# Side-chain swaps in a minibinder against a YCII-related protein

The target is a YCII-related domain-containing protein from Actinomycetes.

Target sequence: MEYVVFYATDPTTAARIPEIYPRHREYLDAFAAEGGLLGIGPFDDPASNGSMAVFSSRERAEQFIARDPFVLEGIAHPSDIREWDALNYR

Starting binder sequence: NKHSGLIVVIIEIKNLKIKEWQKAIYKLSELLEKKTPSADDQELARLLLEAAKRYFREEAGVNDIEVDGDLIYFYFKKKKDATMAKLKYG

Computed backbone of the complex, before any changes:
């Protein structure tokens, strides 16, 4: 069972992305090193389509959202955490 | 040619009359000029370019944007929008 969060970008704060991005990247790398982040990244045309992240547990998804600098600064807006019962062909 | 039939307005970034985006567009130009950009540089440039495209599409009817050195290129389908953007941002 995977846990998926979709993110919408906020056009009213988007000019601040360069300011916030280093903190977001540092946070992402530190969080990923502790495990439970299976994948994260933007869709094509991320200003319109946003991005998504996939977690191994609901708790890890909640922890990520709670401290993500992009969420705290209003750059990205997370969806509810969705359960995804996917077949894994890897 | 993806810009065929489009009207172009070229503005020097130093003259861009929307201050919060002027800083962000300078950062985008810097990232695009890097000889050996990191994966983070490439991701930030993509996020920022797509965010700028959305903002100026919604605010000014811009069809596409390119940044090259000290210049920002706004592409328009309609002459009215190009004329207004030149007055507003140039």
């Amino acid at each position: 069972m995977e846990y998926v969060v979709f993110y919408a970008t906020d056009p009213t704060t988007a000019a601040r992305i360069p300011e916030i991005y280093p903190r977001h990247r540092e946070y992402l790398d530190a969080f990923a090193a502790e495990g439970g982040l299976l994948g994260i990244g933007p869709f094509d045309d991320p200003a319109s389509n946003g991005s998504m992240a996939v977690f191994s547990s609901r708790e890890r998804a909640e922890q990520f959202i709670a401290r993500d600098p992009f969420v705290l600064e209003g750059i990205a807006h997370p969806s509810d955490i969705r359960e995804w019962d996917a077949l894994n062909y890897r | 040619n993806k810009h065929s039939g489009l009207i172009v307005v070229i503005i020097e970034i130093k003259n861009l009359k929307i201050k919060e985006w002027q800083k962000a567009i300078y950062k985008l130009s810097e990232l695009l000029e890097k000889k050996t950009p990191s994966a983070d540089d490439q991701e930030l440039a993509r996020l920022l370019l797509e965010a700028a495209k959305r903002y100026f599409r919604e605010e000014a009817g811009v069809n596409d944007i390119e940044v090259d050195g000290d210049l920002i290129y706004f592409y328009f389908k309609k002459k009215k929008d190009a004329t207004m953007a030149k007055l507003k941002y140039g």

All structures and binding effects here are computed predictions, and none has been measured.

## W to Y at position 21, L to K at position 44

The first mutant changes both of the binder's contact helices. In the starting design, W21 on helix 1 rests against target A14 and A15, and L44 on helix 2 against target I17 and Y21.

It is predicted to bind much worse, so the starting sequence remains the working design. The model finds no reliable placement for it. A smaller ring may cover the alanines less well, and lysine would bring charge to a nonpolar contact, but either swap could be responsible.

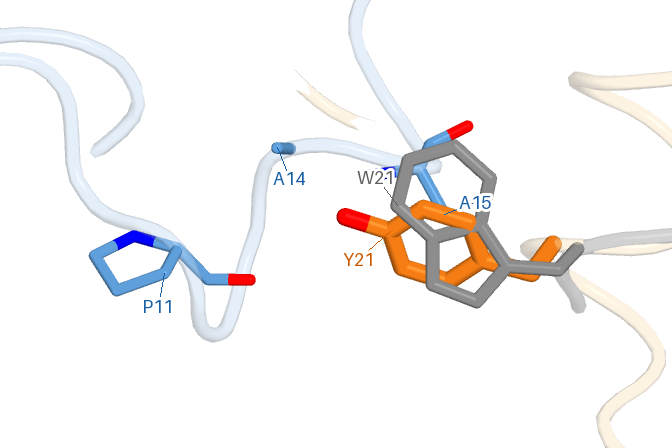
W to Y at position 21 is overlaid on the earlier pose near target P11, A14 and A15, with the old side chain gray, the new one orange and target residues blue. The close-ups each come from a single predicted structure, whose polar contacts are dashed; the description keeps to bonds found in a majority of the models.

## L to Y at position 44

Here binder L44, which sits against target I17 and Y21, changes on its own. Predicted binding is sharply reduced, and leucine stays. There is no trustworthy complex to inspect, but tyrosine is probably too long and rigid for a space that suits leucine.

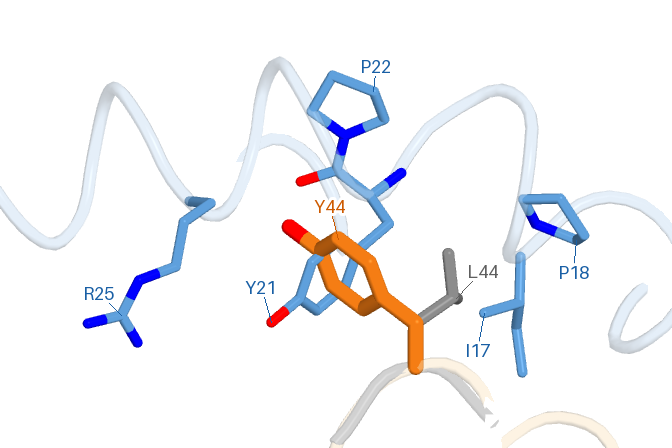
L to Y at position 44 is superimposed on the earlier pose beside target I17, P18 and Y21.

## D to L at position 40, L to I at position 47

On helix 2, binder D40 touches target Y21 and forms a salt bridge with target R25, while binder L47 meets target Y21 and P46.

By the model, this mutant is far less likely to bind, and it is set aside. Its docking is uncertain, and the swaps cannot be separated. Isoleucine branches closer to the backbone than leucine, which could spoil the fit at 47, while leucine may be unwelcome beside the target's arginine.

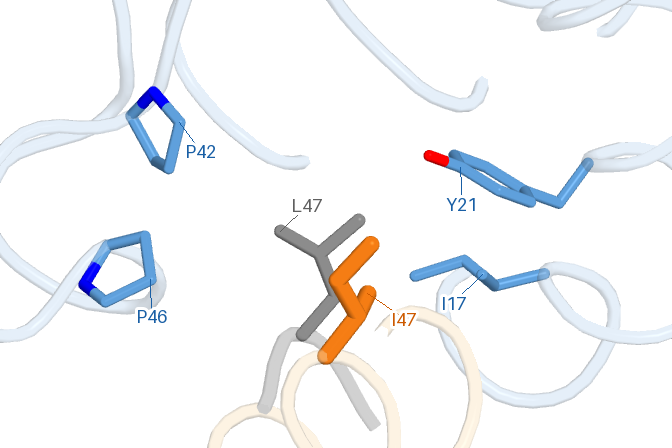
L to I at position 47 is shown with target I17, Y21, P42 and P46.

## L to P at position 47, R to D at position 54

Binder L47, against target Y21 and P46, now changes along with R54, which contacts target P11 and hydrogen-bonds to the backbone of target A47.

The pair is predicted to bind far worse and is dropped. No convincing complex emerges. Proline probably disrupts helix 2, and aspartate has neither arginine's reach nor its ability to donate hydrogen bonds.

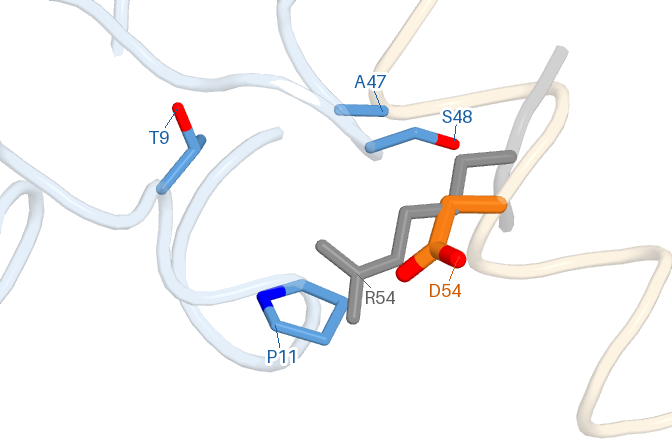
R to D at position 54 appears with target T9, P11, A47 and S48.

## E to F at position 20, K to A at position 27

Both swaps fall on helix 1, where binder E20 leans on target A15 and binder K27 on target P18.

Predicted binding is greatly reduced, and neither is kept. The model cannot place this binder with confidence. Alanine may be too short to reach the proline, or phenylalanine may fit poorly where glutamate sits.

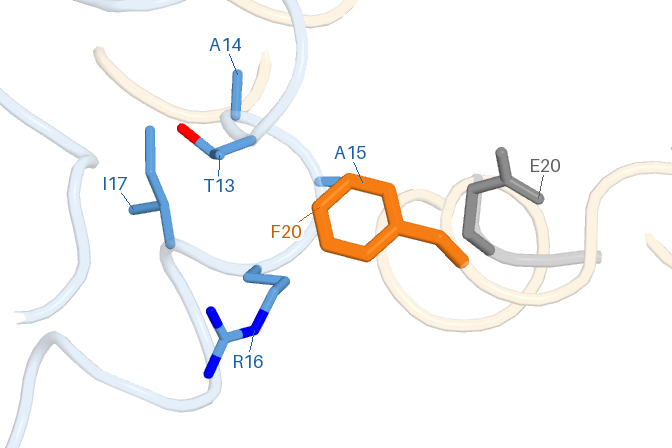
E to F at position 20 is laid onto the earlier pose near target A14, A15 and R16.

## I to H at position 18, E to I at position 58

Binder I18 lies in a loop with no consistent target contact, and E58 on helix 2 only grazes target P11.

This mutant is predicted to bind better and becomes the working design. Binder I58 now sits against P11, while H18 still has no steady partner. A nonpolar side chain on the proline ring is a plausible source of the gain, although an indirect effect from the loop cannot be excluded.

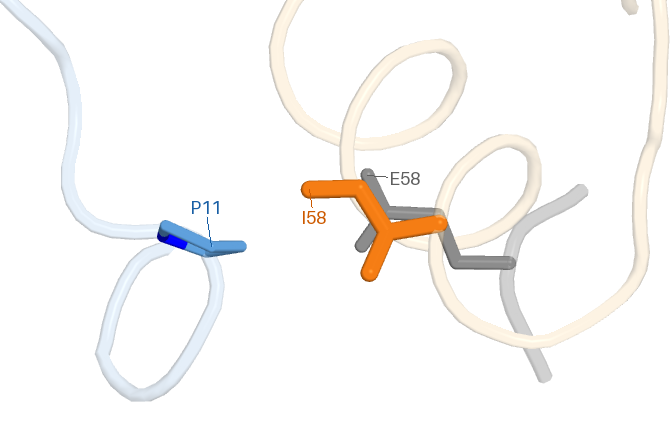
E to I at position 58 is shown beside target P11.

## A to T at position 24

Binder A24, on helix 1, lies against target A15. With threonine there, the design is much less likely to bind, by the model, so alanine is retained. No dependable bound structure results. The helix probably approaches the target too closely here to admit a branched, partly polar side chain.

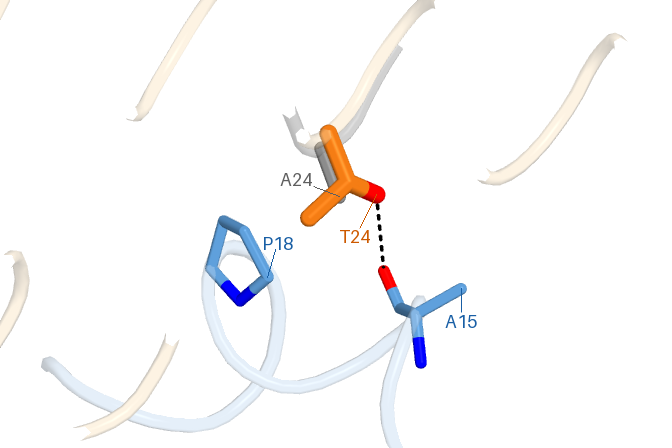
A to T at position 24 is drawn with target A15 and P18.

## L to W at position 48, R to P at position 57

In helix 2 of the working design, L48 contacts target I17 and P18, and R57 hydrogen-bonds to target S48.

The mutant is predicted to bind much worse and is discarded. Its position on the target is unresolved. Tryptophan could overcrowd the leucine's site and proline could distort the helix, and either might be enough.

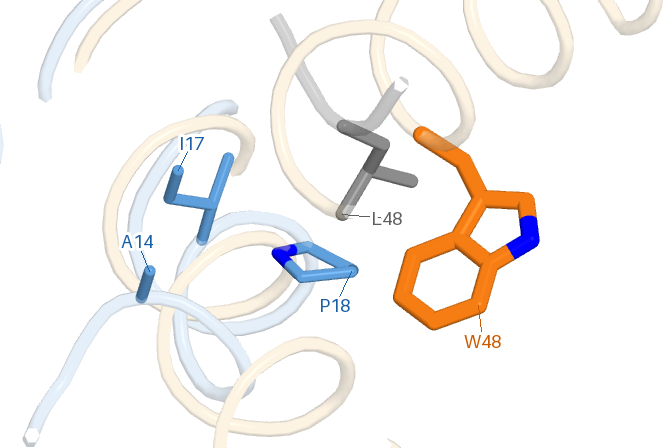
L to W at position 48 is overlaid on the earlier pose with target A14, I17 and P18.

## D to S at position 40, R to K at position 46

Binder D40 touches target Y21 and pairs with target R25, while binder R46, further along helix 2, rests on target P42.

Predicted binding is strongly reduced, and the working design stands. The model offers no reliable contacts to explain so large a loss from such modest swaps. Serine gives up a charge and lysine lacks arginine's flat guanidinium group, but this mutant does not show that either feature is required.

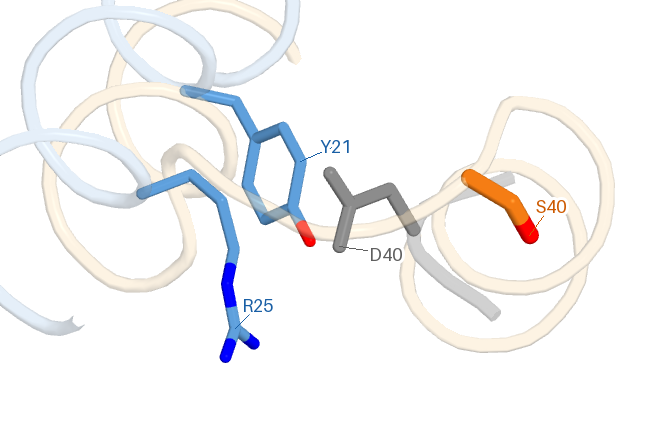
D to S at position 40 is shown with target Y21 and R25.

## E to L at position 43, E to M at position 50

Two glutamates leave helix 2. Binder E43 touches and hydrogen-bonds to target Y21 and makes a salt bridge with target R25. Binder E50 contacts target P46, close to the like charge of target D45.

Predicted binding is improved, and both swaps carry forward. L43 nestles against target Y21 and P42, while M50 only brushes the target from F43 to P46. Binder D40 gains a hydrogen bond to Y21 and binder L47 reaches P42, though binder R54 loses its packing against target A47 and R57 its bond to target S48. The benefit may come from nonpolar packing, relief of the repulsion with D45, or both.

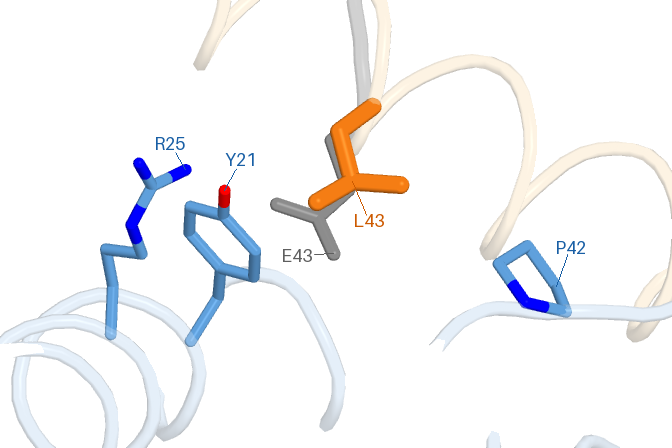
E to L at position 43 appears among target Y21, R25 and P42.

## E to N at position 20

Binder E20 now makes only glancing contact with target A15 and R16. The asparagine mutant is predicted to bind far worse, so glutamate stays.

N20 still skims A15. Binder L44 loses target I17, while binder M50 and R54 gain packing against target P46 and A47, respectively. These shifts do not readily explain the size of the loss. Glutamate may support helix 1 better, or help through long-range attraction to R16.

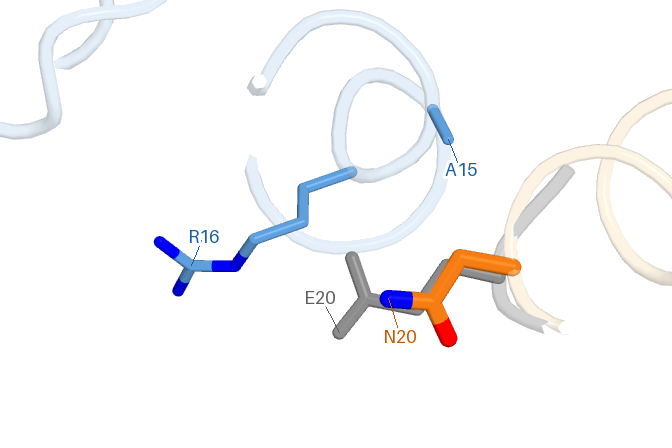
E to N at position 20 is drawn beside target A15 and R16.

## M to S at position 50

Binder M50 lies loosely over target F43, D44, D45 and P46. With serine in its place, predicted binding is greatly improved, and this becomes the working design.

S50 fits against D45 and P46 and hydrogen-bonds to D45 and the backbone of target A47. Binder L47 regains P46, and binder R54 picks up target P11 and a hydrogen bond to the A47 backbone, although I58 loses its packing against P11. The short hydroxyl side chain probably satisfies polar groups that methionine cannot, while letting helix 2 seat more snugly.

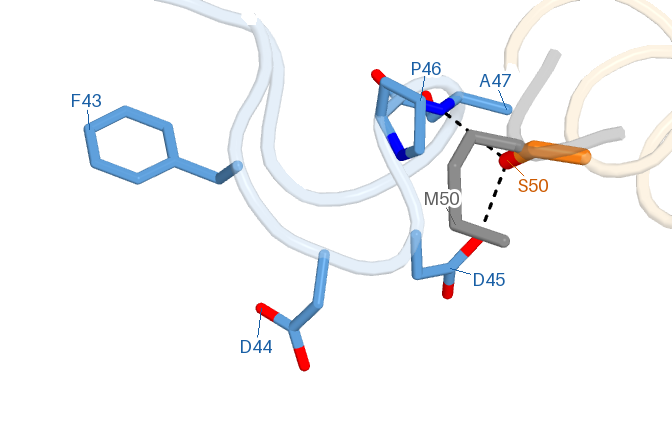
M to S at position 50 is shown with target F43, D44, D45, P46 and A47.

## R to L at position 46, A to L at position 51

Both helix 2 residues make only light contact, binder R46 with target P42 and P46, and binder A51 with target A14, I17 and A47.

This mutant is predicted to bind worse and is not kept. Binder L46 settles on target P46, and L51 on target T9, A14 and A47, but binder L47 loses target Y21. The added bulk at 51 may wedge the helix away from a more useful contact, though removing the arginine could also contribute.

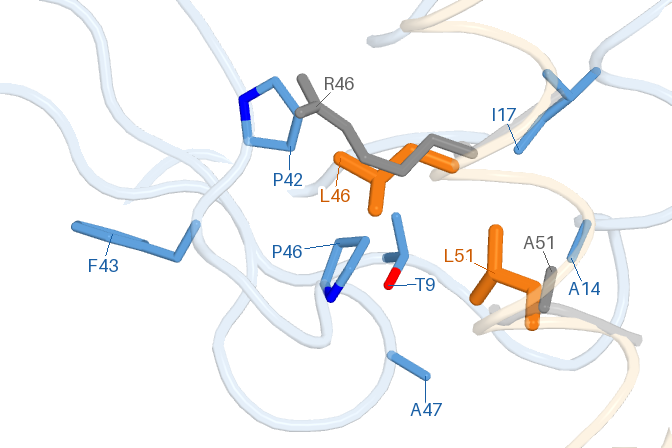
A to L at position 51 and R to L at position 46 appear with target T9, A14, I17, P42, P46 and A47.

## W to Y at position 21, A to R at position 24

Back on helix 1, binder W21 covers target A14 and A15, and binder A24 also meets A15.

By the model, the mutant is far less likely to bind, and both swaps are dropped. It has no well-defined bound arrangement. Crowding by arginine would agree with the threonine result at 24, but the tyrosine swap has not been tested alone, so its share is unknown.

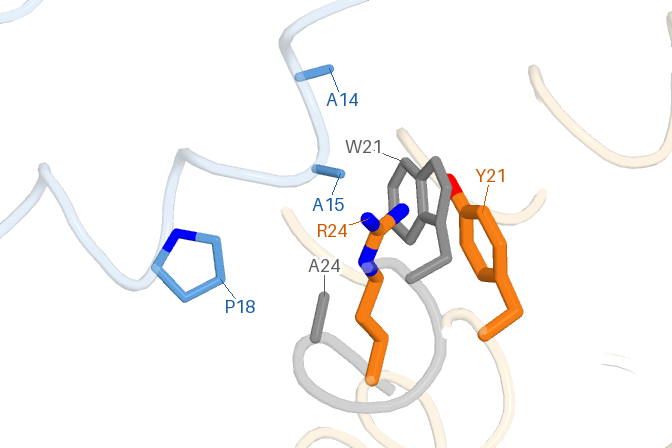
A to R at position 24 and W to Y at position 21 are shown with target A14, A15 and P18.

## D to G at position 40

Binder D40 lies against target Y21 and R25, hydrogen-bonding to the tyrosine and forming a salt bridge with the arginine.

Predicted binding is essentially unchanged, and the working design keeps aspartate. G40 loses the salt bridge but hydrogen-bonds to Y21 through its backbone. The charge pair therefore seems dispensable in this design. The earlier losses involving position 40 may owe more to the accompanying swaps, although those mutants had different backgrounds.

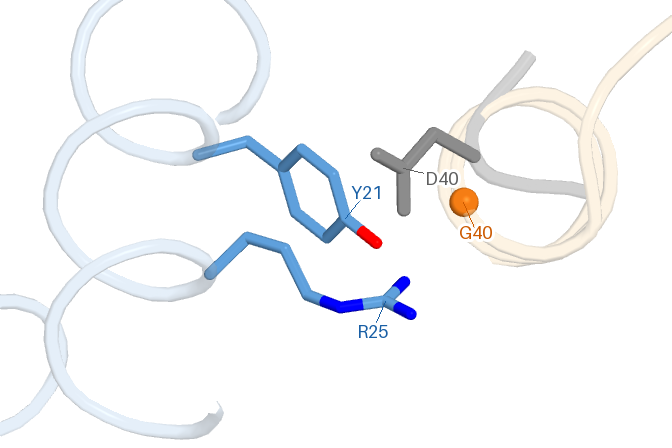
D to G at position 40 is drawn with target Y21 and R25.

## S to K at position 50

Binder S50 touches target D45 and P46 and hydrogen-bonds to D45 and the target's A47 backbone. Lysine leaves predicted binding much reduced, so serine stays.

K50 retains only the P46 contact and forms no salt bridge with D45. The site appears to reward a short, well-placed hydrogen-bonding group over a long side chain of opposite charge.

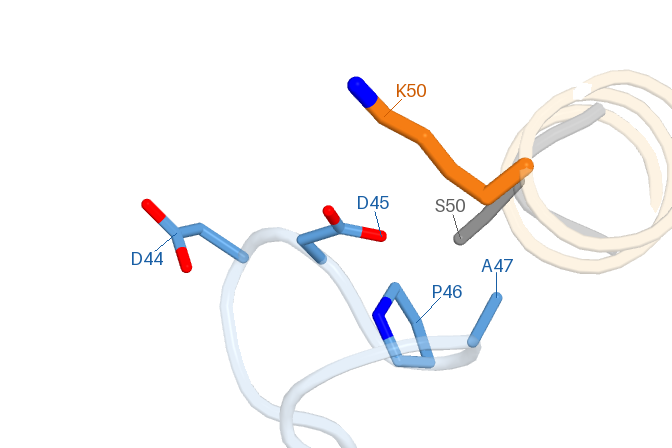
S to K at position 50 is shown beside target D44, D45, P46 and A47.

## The final design and what the target favors

The best design in the series is the M to S mutant at position 50, which also carries H18, L43 and I58. It is predicted to bind far better than the start, with a confidently modelled interface.

Final binder sequence: NKHSGLIVVIIEIKNLKHKEWQKAIYKLSELLEKKTPSADDQLLARLLLSAAKRYFRIEAGVNDIEVDGDLIYFYFKKKKDATMAKLKYG

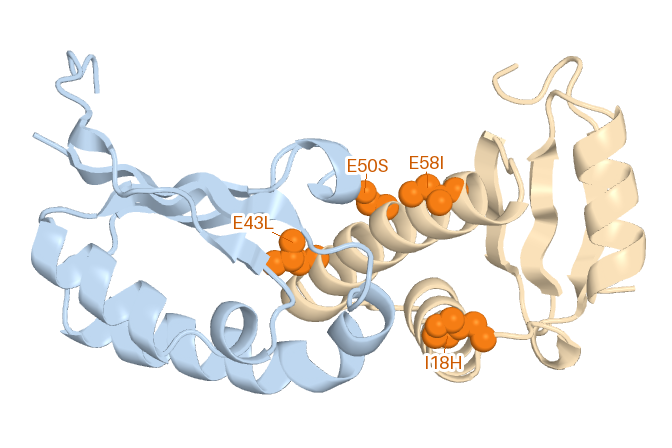
The whole final complex has the target in pale blue and the binder in pale orange, with side chains that differ from the start as orange spheres.

The predictions favor a leucine face on binder helix 2, with L43, L44, L47 and L48 covering target I17, P18, Y21, P42 and P46. Beside it they favor small, polar S50, the only gain isolated to a single swap, bonding to target D45 and the A47 backbone. Binder R54 supplies a long hydrogen-bond donor that reaches the backbones of target T9 and A47. Position 40 bonds to target Y21 as either aspartate or glycine.

On helix 1, the favored arrangement has broad W21 over target A14 and A15, small A24 against A15, and K27 along target P18. Glutamate is preferred to asparagine at binder position 20 despite its slight contact.

The predictions argue against extra bulk at 24 or 44 and long side chains at 50. With less certainty, because those swaps came in pairs, they also disfavor proline in helix 2 and larger residues at 48 or 51. Overall, they favor side chains that fit the available space and leave the leucine face seated on the target.